# Mutating an antibody against a YopX domain protein

The binder, an antibody Fv, covers a patch of strands and loops on a bacterial YopX domain-containing protein, where phenylalanines lie among polar and charged side chains. All structures and binding outcomes here are computed, and none has been tested experimentally.

Target: MNTIQYIKDWISNKESFSFFLPDGPQGRPFDKQYLIDGVIENQNGVTIKMSGGIEFEFEGEVQYRDEFCNLIVNGFSVLRYKVNGVVNSEYLEGEFCLNGF

Starting binder: VH: DVQLQESGPSLVKPSQTLSLTCSVTGDTVKVKSLSWIRKFPGNRLEYMGFVRKNGDTEYNPSLKSRISITRDTSKNQYYLDLNSVTTEDTATYYCANIRLEYWGQGTLVTVSA VL: DIVLTQSPATLSVTPGNSVSLSCRASQSVSFLLHWYQQKSHESPRLLIKYISYRESGIPSRFSGSGSGTDFTLSINSVETEDFGMYFCQQDFRFPPTFGGGTKLEIK

Structure prediction before any mutation:
């Protein structure tokens, strides 16, 4: 199963999501819940589009696992956190967590 | 606001099945997936398992095949069945949404001959 | 299972003083560490989620901190309504687990 299909399957029975960047909860409201508008394959990786103009671009061969209500993504060469098309921050290592219920 | 309420017997005999109902009222959209948790004498809390909106379940391995969690979407009701109970299953049983934000009041179930 | 160890088991405090409650995880729980209060004859009440974020309606005298495996709930200027049990809880790995609790009681 490829990465996009895995992420789509994981999302399919969940209605709202929170996220945690590799540096943790800083820089966003924890109480905010988001919808996922799409998961897109691009030339060099995967993009997760969320509501509110939020996007996560992953480059490289990402690894993923799920546990309970968490999808954990690592192994990326770059993760870009984008807000309304503008890169807010970049991460070269660590774990991204999508918490969905 | 949303309310969760556990109901069922307060006394169950060893070897029987413990069956509880969780009823969700009020702002029911806040509770789409539901968890069961129990608190033993001595204040130990144990997560038992959950059922998702689509019917998917996952159970604490400590309960193995004794547990079943189900739902009736038309009634906003969720059910816990725990088979083959012993006195060690005496606890206060709670239902809560899967994020554990909204809890029922709890119901004490005593397992005694 | 991830074991959460809370200390102390009992904390006696005079109202107006401040306290700190400890929770240690047997392995990393990432950011998925939450705190609950449970008073006698009540259900658990979510206080703090994701280490440090107060749930709506929780007084500002409650705060959480920590990372990875070591976490602290702080109560600044304890009030009489704060006495009761406090539990940490993780939902990073299944099954979610709770700490053994700290009883906060009047000195």
């Amino acid at each position: 199963m490829n990465t996009i299909q895995y992420i789509k399957d994981w999302i399919s029975n969940k209605e709202s999501f929170s996220f945690f960047l590799p540096d943790g909860p800083q820089g966003r409201p924890f109480d905010k819940q988001y919808l996922i508008d799409g998961v897109i394959e691009n030339q060099n990786g995967v993009t997760i589009k969320m509501s509110g103009g939020i996007e996560f671009e992953f480059e490289g061969e990402v690894q993923y696992r799920d546990e309970f209500c968490n999808l954990i993504v690592n192994g990326f060469s770059v993760l870009r956190y984008k807000v309304n098309g503008v890169v807010n921050s970049e991460y070269l290592e660590g774990e991204f967590c999508l918490n969905g219920f | 606001d949303v309310q969760l309420q556990e109901s069922g017997p307060s006394l169950v005999k060893p070897s029987q099945t413990l069956s509880l109902t969780c009823s969700v009222t009020g702002d029911t959209v806040k509770v789409k997936s539901l968890s069961w948790i129990r608190k033993f004498p001595g204040n130990r809390l144990e997560y038992m398992g959950f059922v998702r909106k689509n019917g998917d379940t996952e159970y604490n391995p400590s309960l193995k095949s004794r547990i079943s969690i189900t739902r009736d979407t038309s009634k906003n009701q969720y059910y816990l069945d725990l088979n083959s109970v012993t006195t060690e299953d005496t606890a206060t049983y709670y239902c809560a949404n899967i994020r554990l934000e909204y809890w029922g009041q709890g119901t004490l179930v005593t397992v005694s001959a | 299972d991830i074991v959460l160890t809370q200390s102390p088991a009992t904390l006696s405090v005079t109202p107006g003083n401040s306290v700190s409650l400890s929770c240690r995880a047997s392995q990393s729980v990432s950011f998925l560490l939450h705190w609950y209060q449970q008073k006698s004859h009540e259900s658990p009440r979510l206080l703090i989620k994701y280490i440090s974020y107060r749930e709506s309606g929780i007084p500002s005298r409650f705060s959480g901190s920590g990372s990875g495996t070591d976490f602290t709930l702080s109560i600044n200027s304890v009030e009489t309504e704060d006495f009761g049990m406090y539990f940490c809880q993780q939902d990073f790995r299944f099954p979610p687990t709770f700490g053994g609790g700290t009883k906060l009681e009047i000195k």

Binder residues are marked heavy or light and numbered sequentially along each chain. Each round is compared with the parent sequence, the best design so far.

## Round 1

Q: Is the light Phe31→Tyr + light Leu32→Arg variant predicted to bind more strongly?

A: No, it appears to bind far more weakly. Both original CDR-L1 residues rest against target Phe20, and the variant finds no reliable placement. Adding a hydroxyl and a long, charged side chain may spoil this hydrophobic contact.

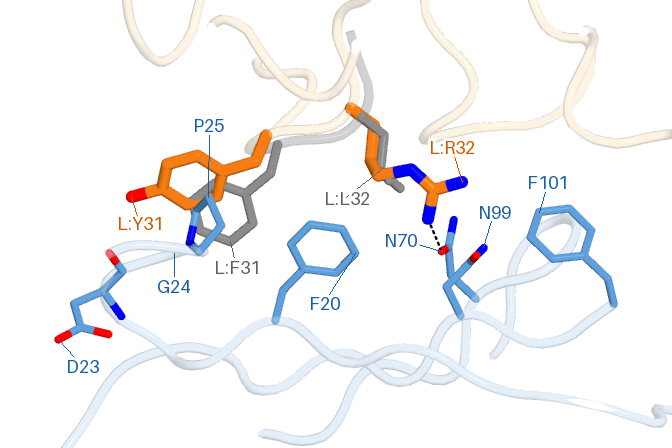
Light Phe31→Tyr + light Leu32→Arg near target Phe20 and Asn70, with old side chains gray, new ones orange and target residues blue. The close-ups each come from a single predicted structure, whose polar contacts are dashed; a bond that most other predictions lack is treated as absent in the text.

## Round 2

Q: Would heavy Lys53→Phe + light Leu32→Asn tighten or loosen the predicted grip?

A: Tighten it, and both mutations carry forward. In CDR-H2, heavy 53 trades a salt bridge with target Glu15 for packing along target Asn13, Lys14 and Glu15. Light 32 leaves target Phe20 and hydrogen-bonds to target Asn70. A broad ring and a small amide plausibly suit these spots, though their contributions cannot be separated.

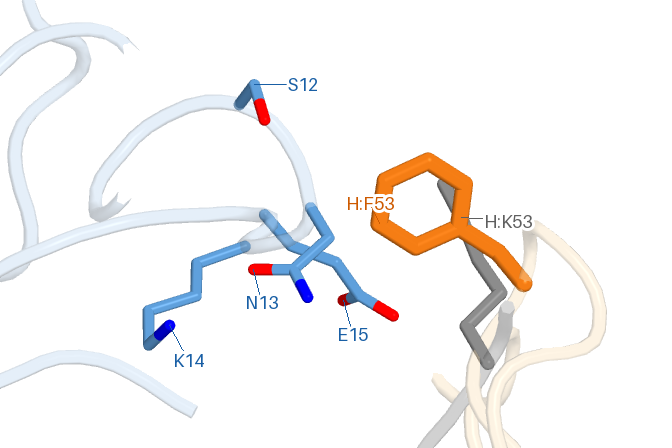
Heavy Lys53→Phe beside target Asn13, Lys14 and Glu15.

## Round 3

Q: How does light Asn32→His + light Asp91→Ile rate for predicted binding?

A: Very harmful, most likely. Light His32 meets target Phe20 but gives up the hydrogen bond to target Asn70. In CDR-L3, light Ile91 keeps target Phe68 and Phe101, adding Cys69 and a backbone bond to Asn70. These gains may not repay the loss of two small polar side chains.

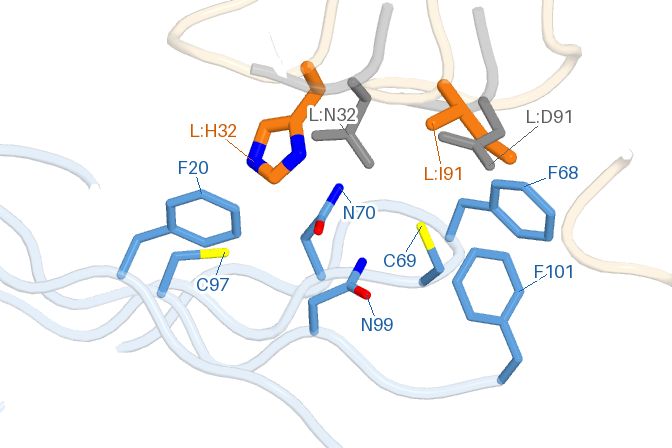
Light Asn32→His + light Asp91→Ile near target Phe20, Phe68, Asn70 and Phe101.

## Round 4

Q: Is light Asp91→Ser + light Pro96→Gly expected to strengthen binding?

A: No, the variant appears to bind far more weakly. Both CDR-L3 positions lose their packing against target Phe68, and light Ser91 only grazes target Cys69 and Phe101. The smaller residues probably leave a gap, and glycine may also make the loop floppier.

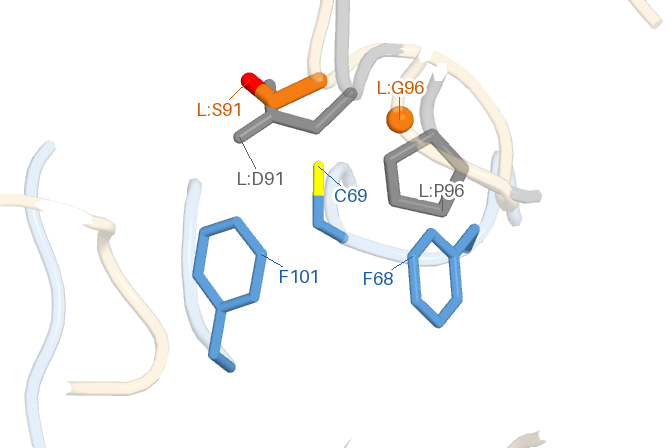
Light Asp91→Ser + light Pro96→Gly near target Phe68, Cys69 and Phe101.

## Round 5

Q: Would heavy Ile98→Leu + light Tyr50→Val tighten or loosen the modelled grip?

A: Loosen it greatly. The binder shifts, and heavy 98 in CDR-H3 moves from target Phe101 to Phe68. In CDR-L2, light Tyr50 lies against target Phe20 and hydrogen-bonds to Asn99, whereas valine meets target Phe30 and Phe101. With neither ring nor hydroxyl, valine probably cannot fill tyrosine's double role.

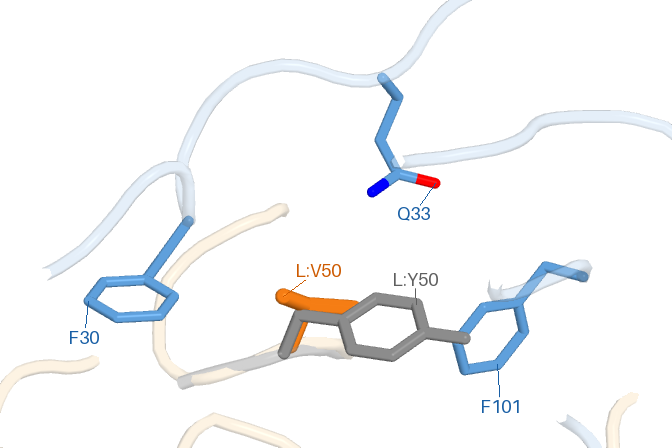
Light Tyr50→Val near target Phe30, Gln33 and Phe101, with the old binder laid onto the new pose.

## Round 6

Q: How does heavy Asp56→Gly + heavy Arg99→His rate for predicted binding?

A: Very harmful, most likely. Glycine removes a CDR-H2 hydrogen bond to target Asn13. In CDR-H3, heavy Arg99 bonds to target Ser16 and Gln33 and lies against Phe101, while histidine only brushes the first two. The binder shifts, perhaps because histidine lacks arginine's reach and multiple hydrogen-bond donors.

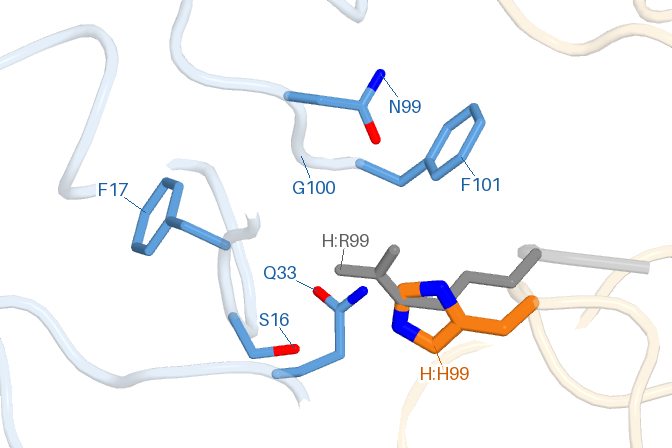
Heavy Arg99→His near target Ser16, Gln33 and Phe101.

## Round 7

Q: Is the heavy Arg52→His + light Asp91→Trp variant predicted to bind more strongly?

A: No, it appears to bind far more weakly. Histidine removes a CDR-H2 positive charge near target Lys14, but heavy 52, 53 and 56 all lose their hold on target Asn13. Light Trp91 adds contact with target Cys69 and Asn70, while light Pro96 loses target Phe68. The bulky ring may crowd its neighbours.

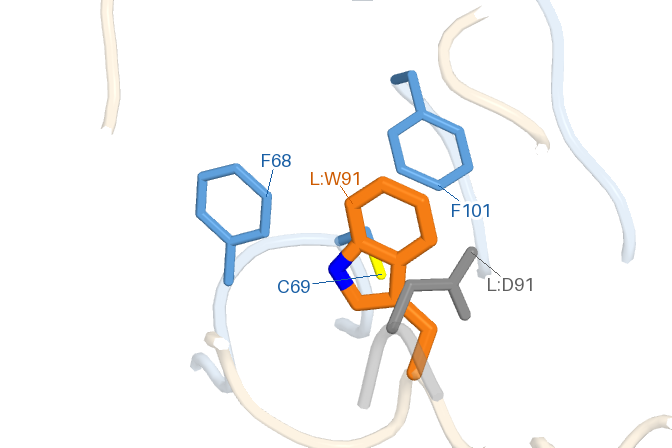
Light Asp91→Trp beside target Phe68, Cys69 and Phe101.

## Round 8

Q: Would heavy Leu34→Phe + light Phe92→Tyr tighten or loosen the predicted grip?

A: Tighten it, and both mutations join the parent sequence. Heavy 34 in CDR-H1 has no lasting target contact before or after, and either ring at light 92 in CDR-L3 rests against target Glu67. Heavy Lys32 gains a backbone hydrogen bond to target Glu15, possibly through a subtle loop adjustment. The mutated residues' own contacts do not explain the gain.

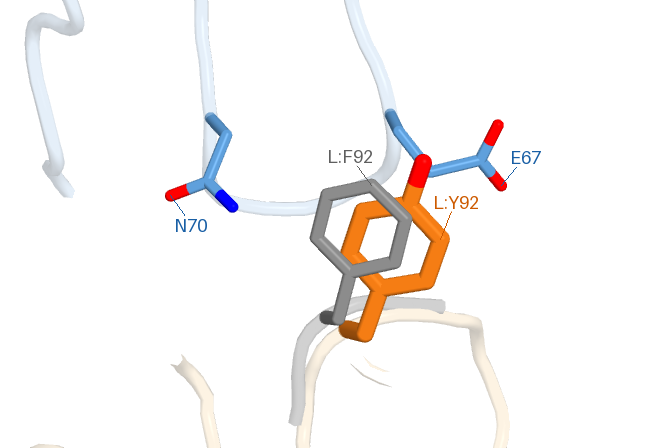
Light Phe92→Tyr near target Glu67 and Asn70.

## Round 9

Q: How does heavy Ser33→Arg + heavy Arg99→Leu rate for predicted binding?

A: Very harmful, most likely, with no dependable pose emerging. In the parent sequence, heavy Ser33 in CDR-H1 hydrogen-bonds to target Glu15, and heavy Arg99 to target Ser16, Gln33 and Asn99. Leucine's side chain cannot make such bonds, and arginine may be too large for serine's place.

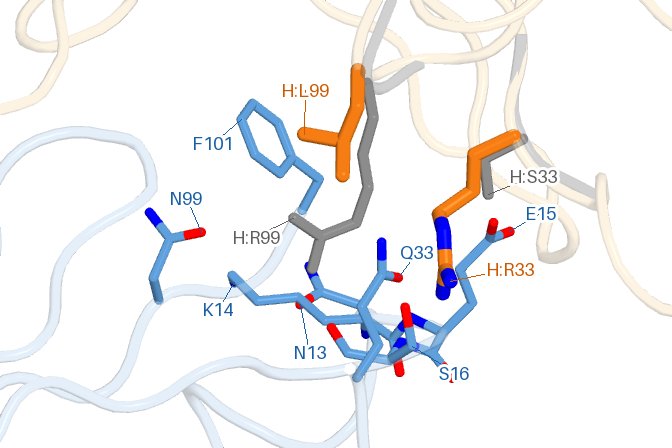
Heavy Ser33→Arg + heavy Arg99→Leu near target Glu15, Ser16 and Gln33, with the variant laid onto the earlier design's pose.

## Round 10

Q: Is light Asn32→Gln + light Phe94→His expected to strengthen binding?

A: No, the variant appears to bind more weakly. Light Gln32 keeps the bond to target Asn70, and light His94 in CDR-L3 still meets target Phe68, adding a backbone bond to Glu67. However, light Tyr92 loses target Glu67, and heavy Arg52 loses its bond to the target Phe101 backbone. The longer amide or the more polar ring may disturb the fit.

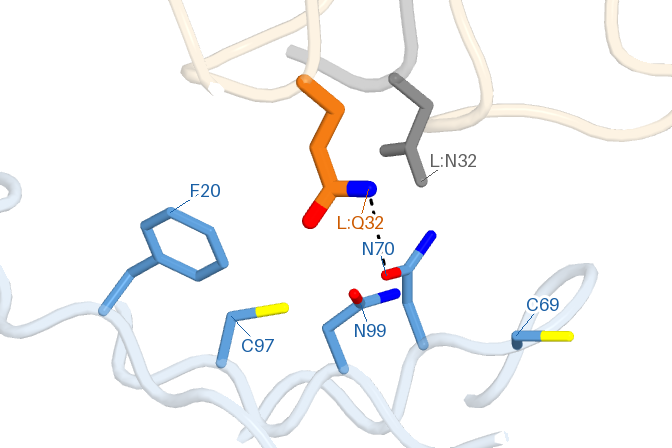
Light Asn32→Gln near target Phe20, Asn70 and Asn99.

## Round 11

Q: Would light Phe31→Tyr + light Asp91→Arg tighten or loosen the modelled grip?

A: Loosen it greatly, leaving no trustworthy pose. In the parent sequence, light Phe31 touches target Phe20, and light Asp91 sits against target Phe68 and Phe101. A long, positive side chain may fit poorly by those rings. Light Tyr31 also appears in round 1, but both times its partner is an arginine, so its own effect is unknown.

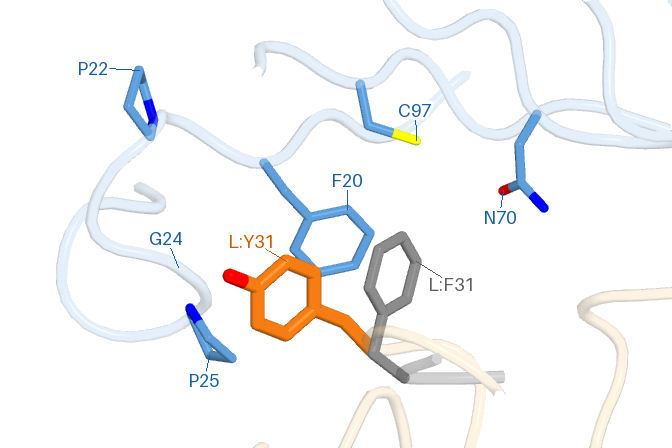
Light Phe31→Tyr near target Phe20, Gly24 and Pro25.

## Round 12

Q: How does light Asn32→Val + light Pro96→Leu rate for predicted binding?

A: Very harmful, most likely. Valine's side chain cannot hydrogen-bond and only skims target Asn70. Light Leu96 loses target Phe68, as does light Asp91. Since both glycine and leucine forfeit this contact at light 96, proline's rigid shape may be what the spot needs.

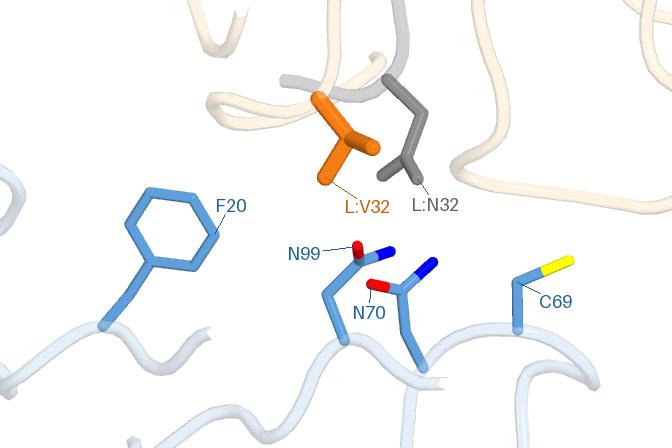
Light Asn32→Val near target Phe20, Asn70 and Asn99.

## Round 13

Q: Is the heavy Phe53→Leu + heavy Ile98→Val variant predicted to bind more strongly?

A: No, it appears to bind far more weakly. Heavy Val98 still reaches target Phe101, but heavy Leu53 makes no lasting contact where phenylalanine spans target Asn13 to Glu15. Hydrophobicity alone seems insufficient there, although the smaller valine may also contribute.

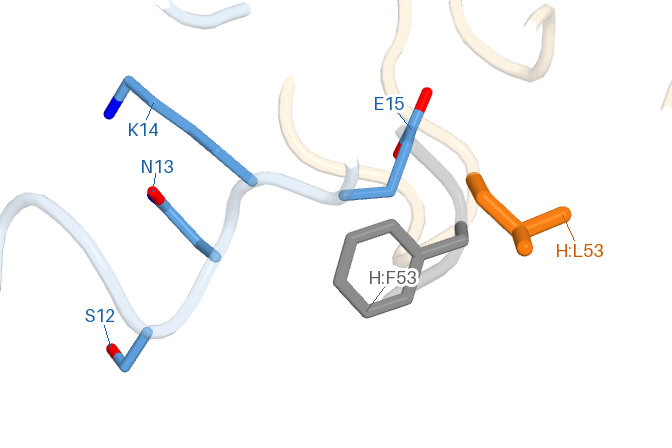
Heavy Phe53→Leu beside target Asn13, Lys14 and Glu15.

## Round 14

Q: Would heavy Phe53→Lys + light Tyr92→Phe tighten or loosen the predicted grip?

A: Loosen it. Both mutations restore starting residues. Heavy Lys53 touches target Asn13 and Lys14 and bonds to the latter's backbone, but misses Glu15. Light Phe92 still meets target Glu67. The flat ring at heavy 53 may cover this loop better, though the lost hydroxyl at light 92 could matter too.

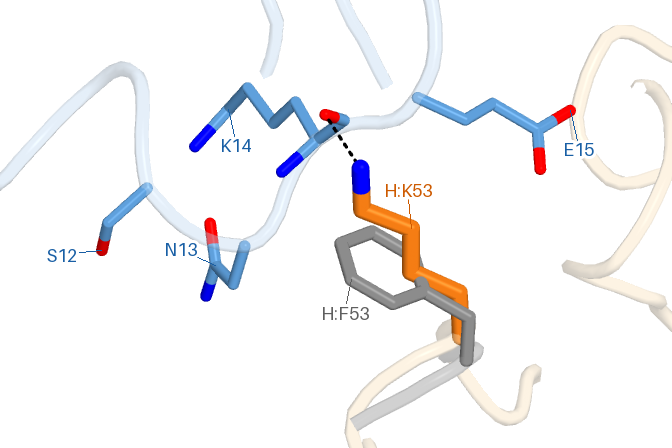
Heavy Phe53→Lys beside target Asn13, Lys14 and Glu15.

## Round 15

Q: How does light Asn32→Asp + light Arg93→Lys rate for predicted binding?

A: Neutral, most likely, so the parent sequence stays. Aspartate matches asparagine's size and keeps the bond to target Asn70. In CDR-L3, light Lys93 still touches target Glu67 but lacks arginine's salt bridge, and light Tyr92 loses its contact there. That bridge seems dispensable, unless the aspartate compensates.

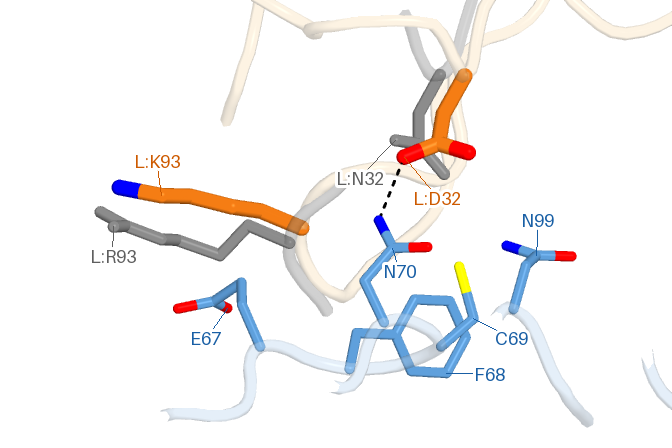
Light Asn32→Asp + light Arg93→Lys near target Glu67 and Asn70.

## What this target wants

The best design comes from round 8 and carries heavy Leu34→Phe + heavy Lys53→Phe + light Leu32→Asn + light Phe92→Tyr. It is predicted to bind far better than the start, with moderate confidence in the modelled interface.

Final binder: VH: DVQLQESGPSLVKPSQTLSLTCSVTGDTVKVKSFSWIRKFPGNRLEYMGFVRFNGDTEYNPSLKSRISITRDTSKNQYYLDLNSVTTEDTATYYCANIRLEYWGQGTLVTVSA VL: DIVLTQSPATLSVTPGNSVSLSCRASQSVSFNLHWYQQKSHESPRLLIKYISYRESGIPSRFSGSGSGTDFTLSINSVETEDFGMYFCQQDYRFPPTFGGGTKLEIK

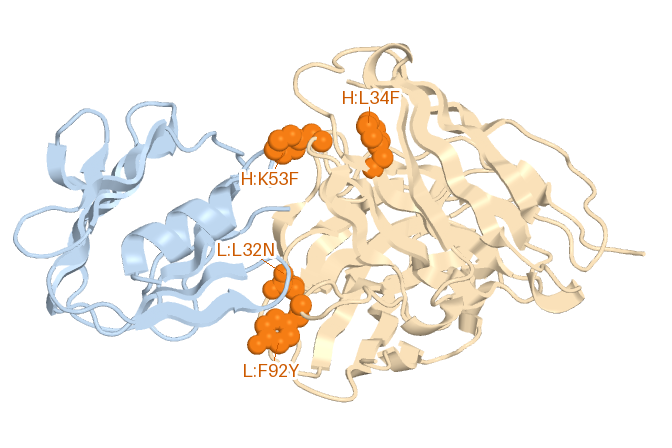
The final complex, with the target pale blue, the binder pale orange and side chains that differ from the start as orange spheres.

Because every round pairs two mutations, preferences at single positions are inferences. Along the target's Asn13 to Glu15 loop, the predictions favor an aromatic ring at heavy 53, supported by heavy Ser33, Arg52 and Asp56. They favor a long hydrogen-bond donor, heavy Arg99, reaching target Ser16, Gln33 and Asn99, and a short polar residue, Asn or Asp, at light 32 facing target Asn70.

The target's rings are best served by the original residues: light Phe31 and Tyr50 at Phe20, light Phe94 and Pro96 at Phe68, and heavy Ile98 at Phe101. Light Tyr92 and heavy Phe34 are favored as a pair, for unclear reasons.

The predictions argue against replacing light Asp91, whether with smaller, bulkier, hydrophobic or positive residues, and against swapping out light Pro96 or heavy Arg99. They also discourage enlarging light 32 or making it hydrophobic, and trading the rings at heavy 53 and light 50 for aliphatic side chains.